Design review of a minibinder against a Naegleria thioredoxin domain-containing protein

The target was a thioredoxin domain-containing protein from Naegleria, possibly a single domain of it.

Target sequence: MSTANSSAATPPNNEPQQKVPIRWDSASTVRDALTSKSDMRMVVCCFAEPFSPISTTLARWFEEIRMGDSVTYTQIFILDPFENSQFASECGIKTSPAVVLFWDGKPVSIQRNGWDEDTKIVGVSTKENYINVIRLLREVGEEEKHPMILKVENL

Starting binder sequence: MSAADELYERLLRRFEESVRAKSPEELEAFLIEFHHEIFELTRKKKLKGSQYERLIELIAEVEREIA

Predicted structure:
Amino acid sequence: MSTANSSAATPPNNEPQQKVPIRWDSASTVRDALTSKSDMRMVVCCFAEPFSPISTTLARWFEEIRMGDSVTYTQIFILDPFENSQFASECGIKTSPAVVLFWDGKPVSIQRNGWDEDTKIVGVSTKENYINVIRLLREVGEEEKHPMILKVENL
Amino acid sequence: MSAADELYERLLRRFEESVRAKSPEELEAFLIEFHHEIFELTRKKKLKGSQYERLIELIAEVEREIA
């Protein structure tokens, strides 16, 4: 059923909006963004397999984030790691889904509770946690000389 | 063998038994719930990050088989 039940009455949820189609990117576009002289210093890559329910949950969140206004000055890309295998390998992606964040063209190491430090965030957290890690990286990157390691309490 | 290793082995056995026993529709729902469970166990440091990543690999393999 397409609705989250928030009441005892169960009219069909008014189809408030259709699911947003996921726009799948190619590695060439990401490479251009990483080498660009744009003042958008942050690039985020979501690696997701198109027909995996778990992967597409993550990919849809990133599509919603990049279509919306919850983050600023951030280029977000959604990639199939099999169609972009060379680039995925360069990012250390052995398992999907996974997220990698770049600042000034370099991957950022994430230090999160429960995992060893890594440049990739394997698995699926929550949509809000991804929004918050992007906002934190922007804050840290704009204020510190060396934002190569990001300490995140919730992810 | 650590407590995390013992938990991991139990999770593996349950995963394998479920994959063997469930229909594709039941399995899709199971994989989503199982993923949530192992994420929470890892965040709470009951499961190691490397063990979580291995289970995610297995989930992905099963998803590819039922796709």

All structures and outcomes described here came from computation, and none from experiment.

With E63Q in place, the first candidate was predicted to underperform the starting design, which remained the template for further substitutions. Glu63, on the binder's third helix, had hydrogen-bonded to the target's Ser52 and the backbone of Ile54 while lying against Ser52, Pro53 and Ile54. Glutamine kept only the bond to Ser52, suggesting that the neutral amide fitted this spot less well than the carboxylate.

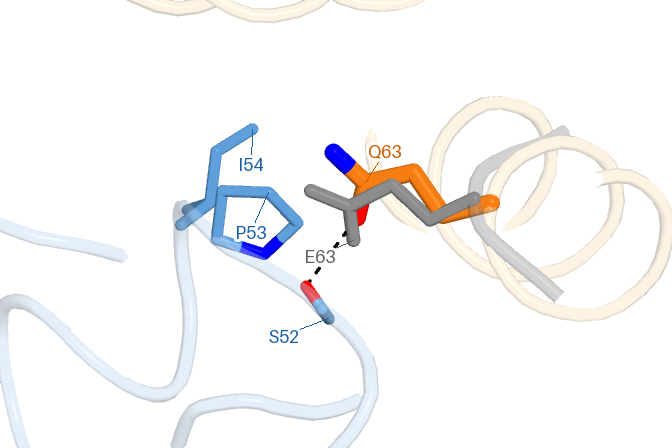
E63Q beside target Ser52, Pro53 and Ile54, with the old side chain in gray, the new one in orange and target residues in blue. Each close-up shows one of several predicted models, with close polar atoms joined by dashes; only those that persist from model to model count as bonds in the text.

Edited by E53Q, the binder was expected to bind much less strongly. Its Glu53, also on the third helix, rested on target Val122 near the negatively charged Asp118. Glutamine removed that apparent repulsion and still reached Val122. However, the binder's Phe39 lost touch with target Trp115, and its Arg43 lost a backbone hydrogen bond to Asn113. The local contacts did not explain so large a drop.

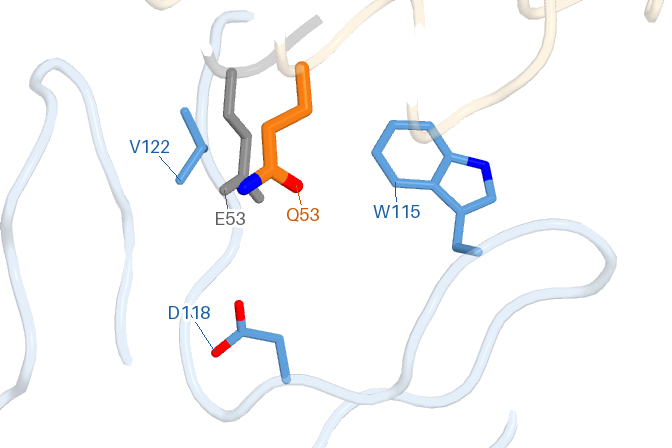
E53Q with target Trp115, Asp118 and Val122.

Making I56M improved predicted binding, and this candidate became the template. Midway along the third helix, Ile56 had sat against target Thr95 and Val122. Methionine only grazed Ile54, Thr95, Ser96 and Pro97, while the binder's Phe39 gained contact with target Val124. The flexible side chain may have let neighboring residues settle better, though its own light contacts offered little explanation.

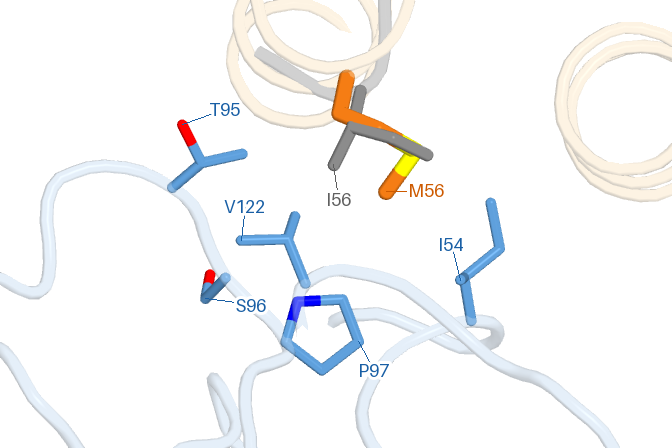
I56M with target Ile54, Thr95, Ser96, Pro97 and Val122.

The Y52W variant lost a great deal of predicted affinity. Tryptophan met the same target residues as the third helix's Tyr52, namely Trp115, Val122 and Gly123. Nearby, the binder's Glu53 came away from Val122 and its Glu57 lost a hydrogen bond to Thr95. The larger ring system may have displaced the helix, a cost that a new bond from binder His35 to the Val124 backbone did not offset.

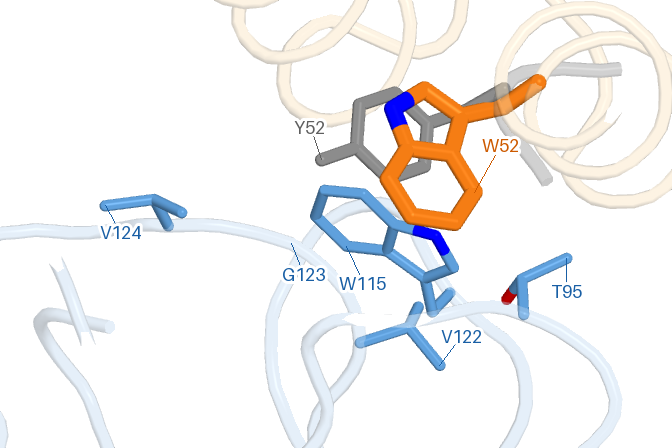
Y52W with target Thr95, Trp115, Val122, Gly123 and Val124.

Of the template and the R64V variant, the template was by far the better binder in the predictions. Near the end of the third helix, Arg64 formed a salt bridge with target Glu49 and lay against Phe82. Valine, short and uncharged, made no lasting contact with the target, and the binder's Glu57 also left Thr95. Arginine's reach and charge probably secured this end of the helix.

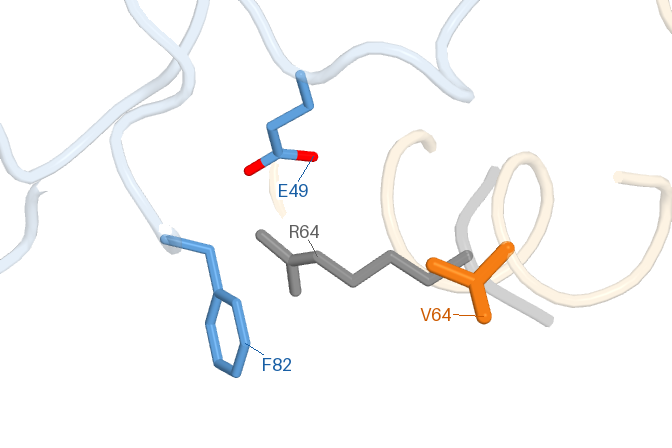
R64V with target Glu49 and Phe82.

With Y52R in place, the binder fell far behind the template in predicted binding. Arginine gave up the tyrosine's contacts with target Trp115, Val122 and Gly123 and brought a positive charge close to target Arg112. The binder's Phe39 also separated from Trp115. Lost aromatic packing and charge repulsion were both plausible causes.

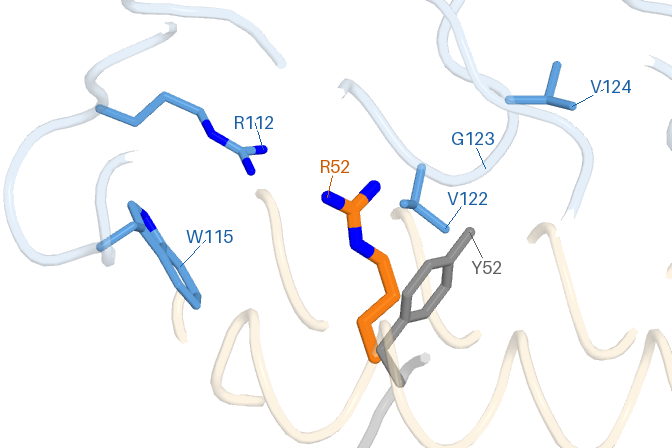
Y52R with target Arg112, Trp115, Val122, Gly123 and Val124.

A binder carrying M56V was predicted to bind about as strongly as the template, so methionine stayed. Valine replaced its glancing contacts with firmer ones to target Thr95 and Val122. Elsewhere gains and losses seemed to balance: the binder's His35 bonded to the Val124 backbone, while its Phe39 left Val124 and its Tyr52 left Gly123. Since valine and isoleucine touched the same residues, the contacts did not clearly account for methionine outperforming only isoleucine.

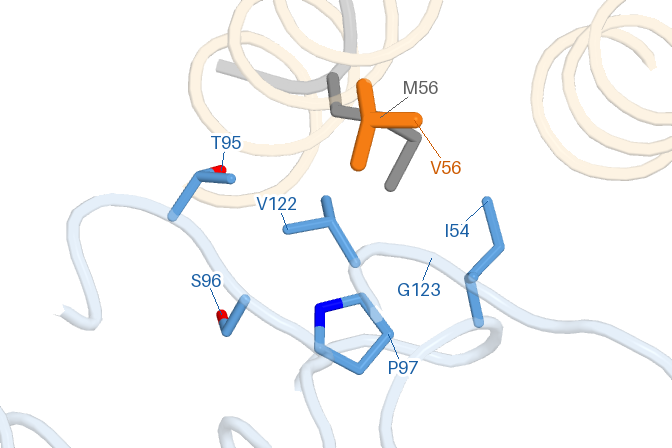
M56V with target Ile54, Thr95, Ser96, Pro97, Val122 and Gly123.

Introducing F39L compromised predicted binding. From the binder's second helix, Phe39 spread across target Trp115, Val124, Ser125 and Leu155. Leucine merely brushed Val124 and Ser125. Hydrophobicity alone appeared insufficient here, as the broad ring covered a surface that the smaller, branched side chain could not.

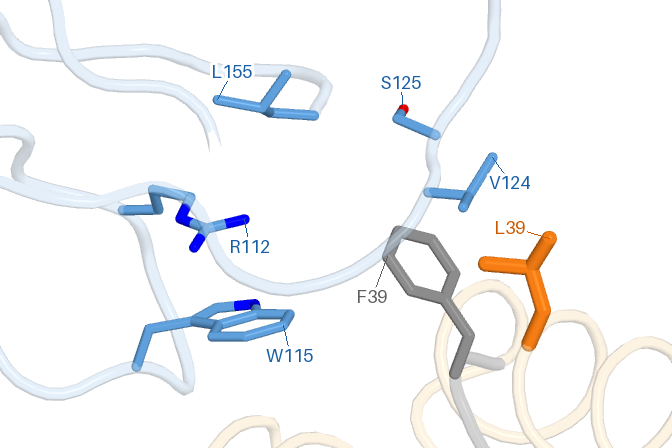
F39L with target Arg112, Trp115, Val124, Ser125 and Leu155.

The E63V variant roughly kept its predicted affinity and was not carried forward. Valine lay against target Ser52 but lacked both of the glutamate's hydrogen bonds and its contacts with Pro53 and Ile54. Those bonds were therefore dispensable in at least one setting. Nonpolar contact may have compensated in a way that the polar glutamine could not.

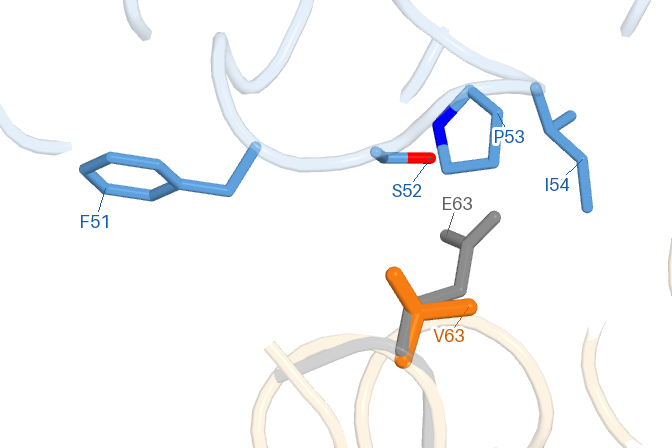
E63V with target Phe51, Ser52, Pro53 and Ile54.

Between the template and the E63A variant, the predictions favored the template. Like valine, alanine touched only target Ser52 and gave up the glutamate's hydrogen bonds. The contacts did not distinguish the two, but a single methyl group may have buried too little surface to make up for the loss.

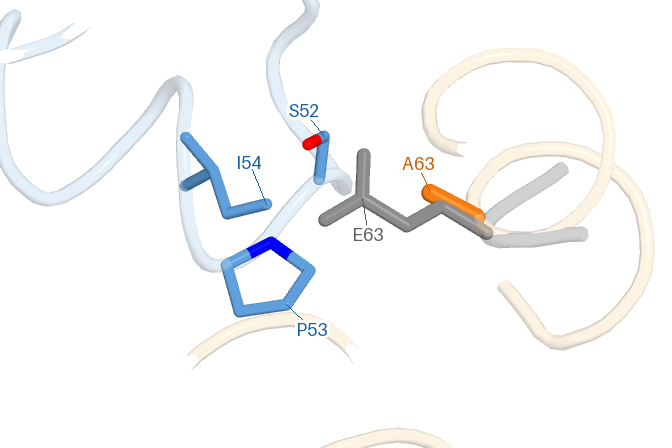
E63A with target Ser52, Pro53 and Ile54.

With G49W in place, the binder was predicted to underperform the template by a wide margin. Gly49, early in the third helix, made only faint contact with target Gly114 and Trp115. Tryptophan pressed against Trp115 directly, yet the added contact brought no benefit. There may have been too little room for a bulky residue where the helix approached this loop.

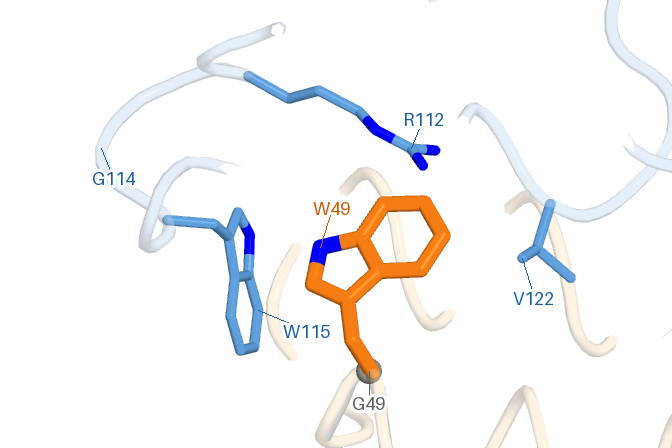
G49W with target Arg112, Gly114, Trp115 and Val122.

Edited by M56D, the binder was expected to bind far more weakly. Aspartate traded methionine's light contacts for a hydrogen bond to target Thr95, while the binder's Glu57 lost its own bond to that residue. The three nonpolar residues tried here all fared better, suggesting that one hydrogen bond could not repay the cost of partly burying a charge.

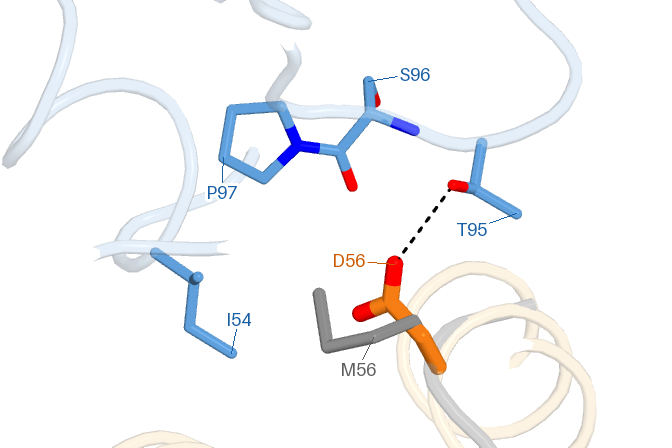
M56D with target Ile54, Thr95, Ser96 and Pro97.

Making Y52F improved computed binding, and the template now carried I56M/Y52F. Phenylalanine retained the ring contacts with target Trp115, Val122 and Gly123. The binder's His35 gained a hydrogen bond to the Val124 backbone, and its Met56 gained a backbone hydrogen bond to Thr95 and contact with Val122, although Glu57 lost its bond to Thr95 and Glu63 some contact with Ile54. Tyr52 had bonded to the Val124 backbone in the starting design but no longer did after I56M, so its hydroxyl may have become a burden.

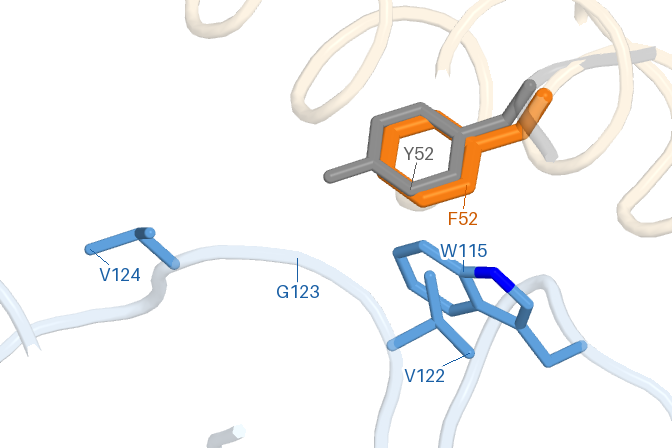
Y52F with target Trp115, Val122, Gly123 and Val124.

The F52H variant held about the same predicted affinity, and phenylalanine was retained. Histidine stayed against target Trp115 and Val122 and added a hydrogen bond to Trp115. Contact with Gly123 disappeared, as did the bond from binder His35 to Val124. A compact aromatic ring seemed to suit the site even when polar, provided that it found a bonding partner.

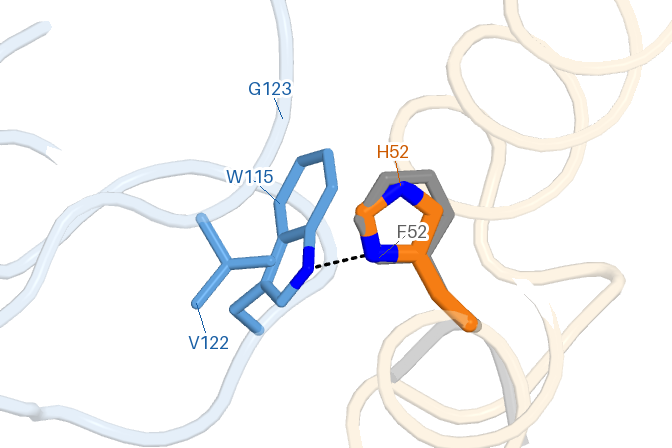
F52H with target Trp115, Val122 and Gly123.

Of the template and the E28L variant, neither was clearly the better predicted binder, so the template stood. Glu28, on the second helix, leaned on target Pro53, and leucine did the same. This contact probably depended on the side chain's carbon atoms, with little role for the charge.

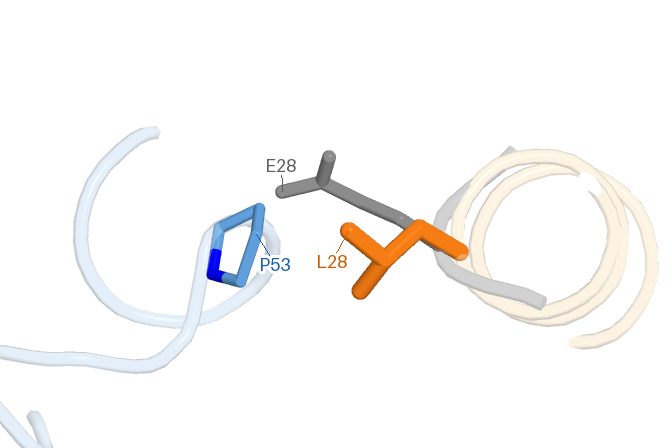
E28L with target Pro53.

With H35A in place, the binder trailed the template in predicted binding. His35, on the second helix, touched target Ile54 and Val124 and hydrogen-bonded to the Val124 backbone. Alanine kept only a trace of contact with Ile54, and the binder's Met56 lost Val122. Histidine probably helped by spanning two parts of the target, though its bulk and its hydrogen bond could not be assessed separately.

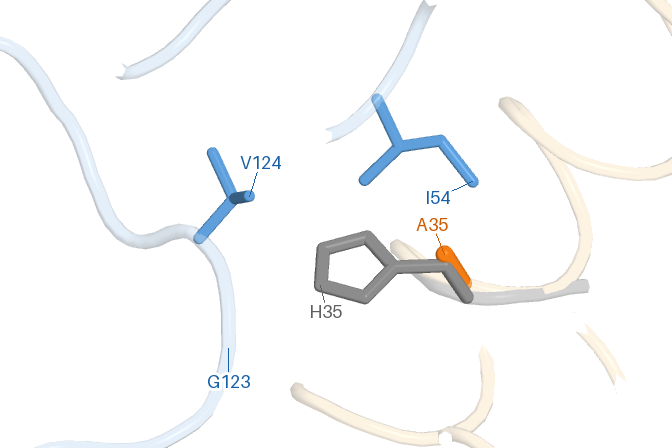
H35A with target Ile54, Gly123 and Val124.

A binder edited by F52L was predicted to bind much less strongly. Leucine reached target Trp115 but lost Val122 and Gly123, and the binder's Met56 lost its backbone bond to Thr95. New contacts from binder His35 and Phe39 to Gly123 did not make up the difference. Alongside the other substitutions here, this suggested that the site needed a flat ring of modest size.

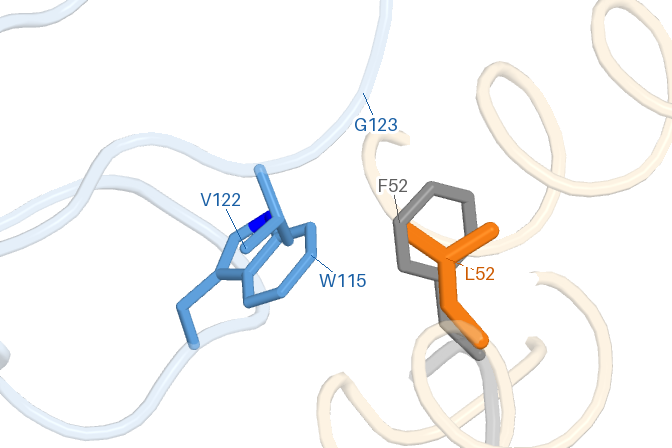
F52L with target Trp115, Val122 and Gly123.

Introducing R43H left predicted binding essentially untouched, and the substitution was not kept. Arg43, late in the second helix, rested on target Trp115. Histidine preserved that contact, touched Asn113 and formed a backbone hydrogen bond to it. The additions brought no clear gain, and a full positive charge seemed unnecessary here.

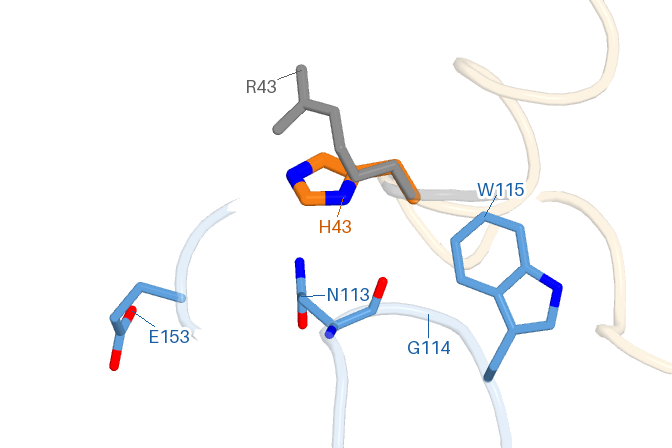
R43H with target Asn113, Gly114, Trp115 and Glu153.

The best design overall carried I56M/Y52F. It was predicted to bind far better than the starting design, and its interface was modelled with confidence.

Final binder sequence: MSAADELYERLLRRFEESVRAKSPEELEAFLIEFHHEIFELTRKKKLKGSQFERLMELIAEVEREIA

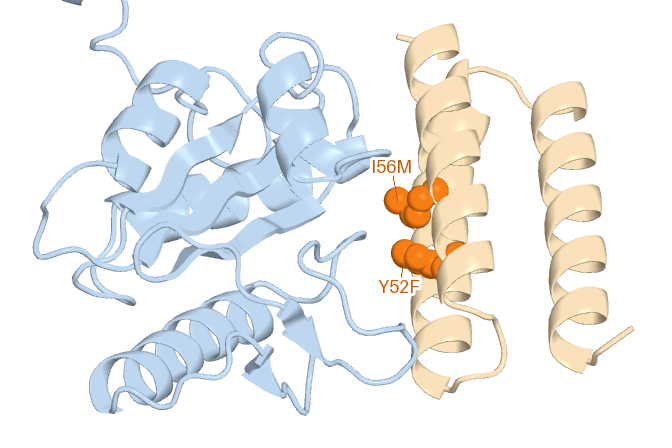
The whole final complex, with the target in pale blue, the binder in pale orange and side chains that differ from the start as orange spheres.

The predictions favored a binder whose second and third helices covered the target's loop residues Trp115 and Val122 to Ser125 with aromatic rings. Binder position 52 did best with phenylalanine or histidine, and position 39 preferred phenylalanine to leucine. His35 was worth keeping for its reach between target Ile54 and Val124. Position 56, facing Thr95 and Val122, favored methionine or valine. Farther along, Arg64 supplied a long, positive side chain for target Glu49 and Phe82, and position 63 accepted glutamate or valine against Ser52. There was some freedom at position 28, which tolerated leucine, and at 43, which tolerated histidine.

The predictions argued against tryptophan, arginine or leucine at binder position 52, tryptophan in place of Gly49, aspartate at 56, glutamine or alanine at 63, and shortening His35 or Arg64. They also favored keeping Glu53 over glutamine despite its closeness to the target's Asp118, so an apparent charge conflict was not by itself a reason to substitute.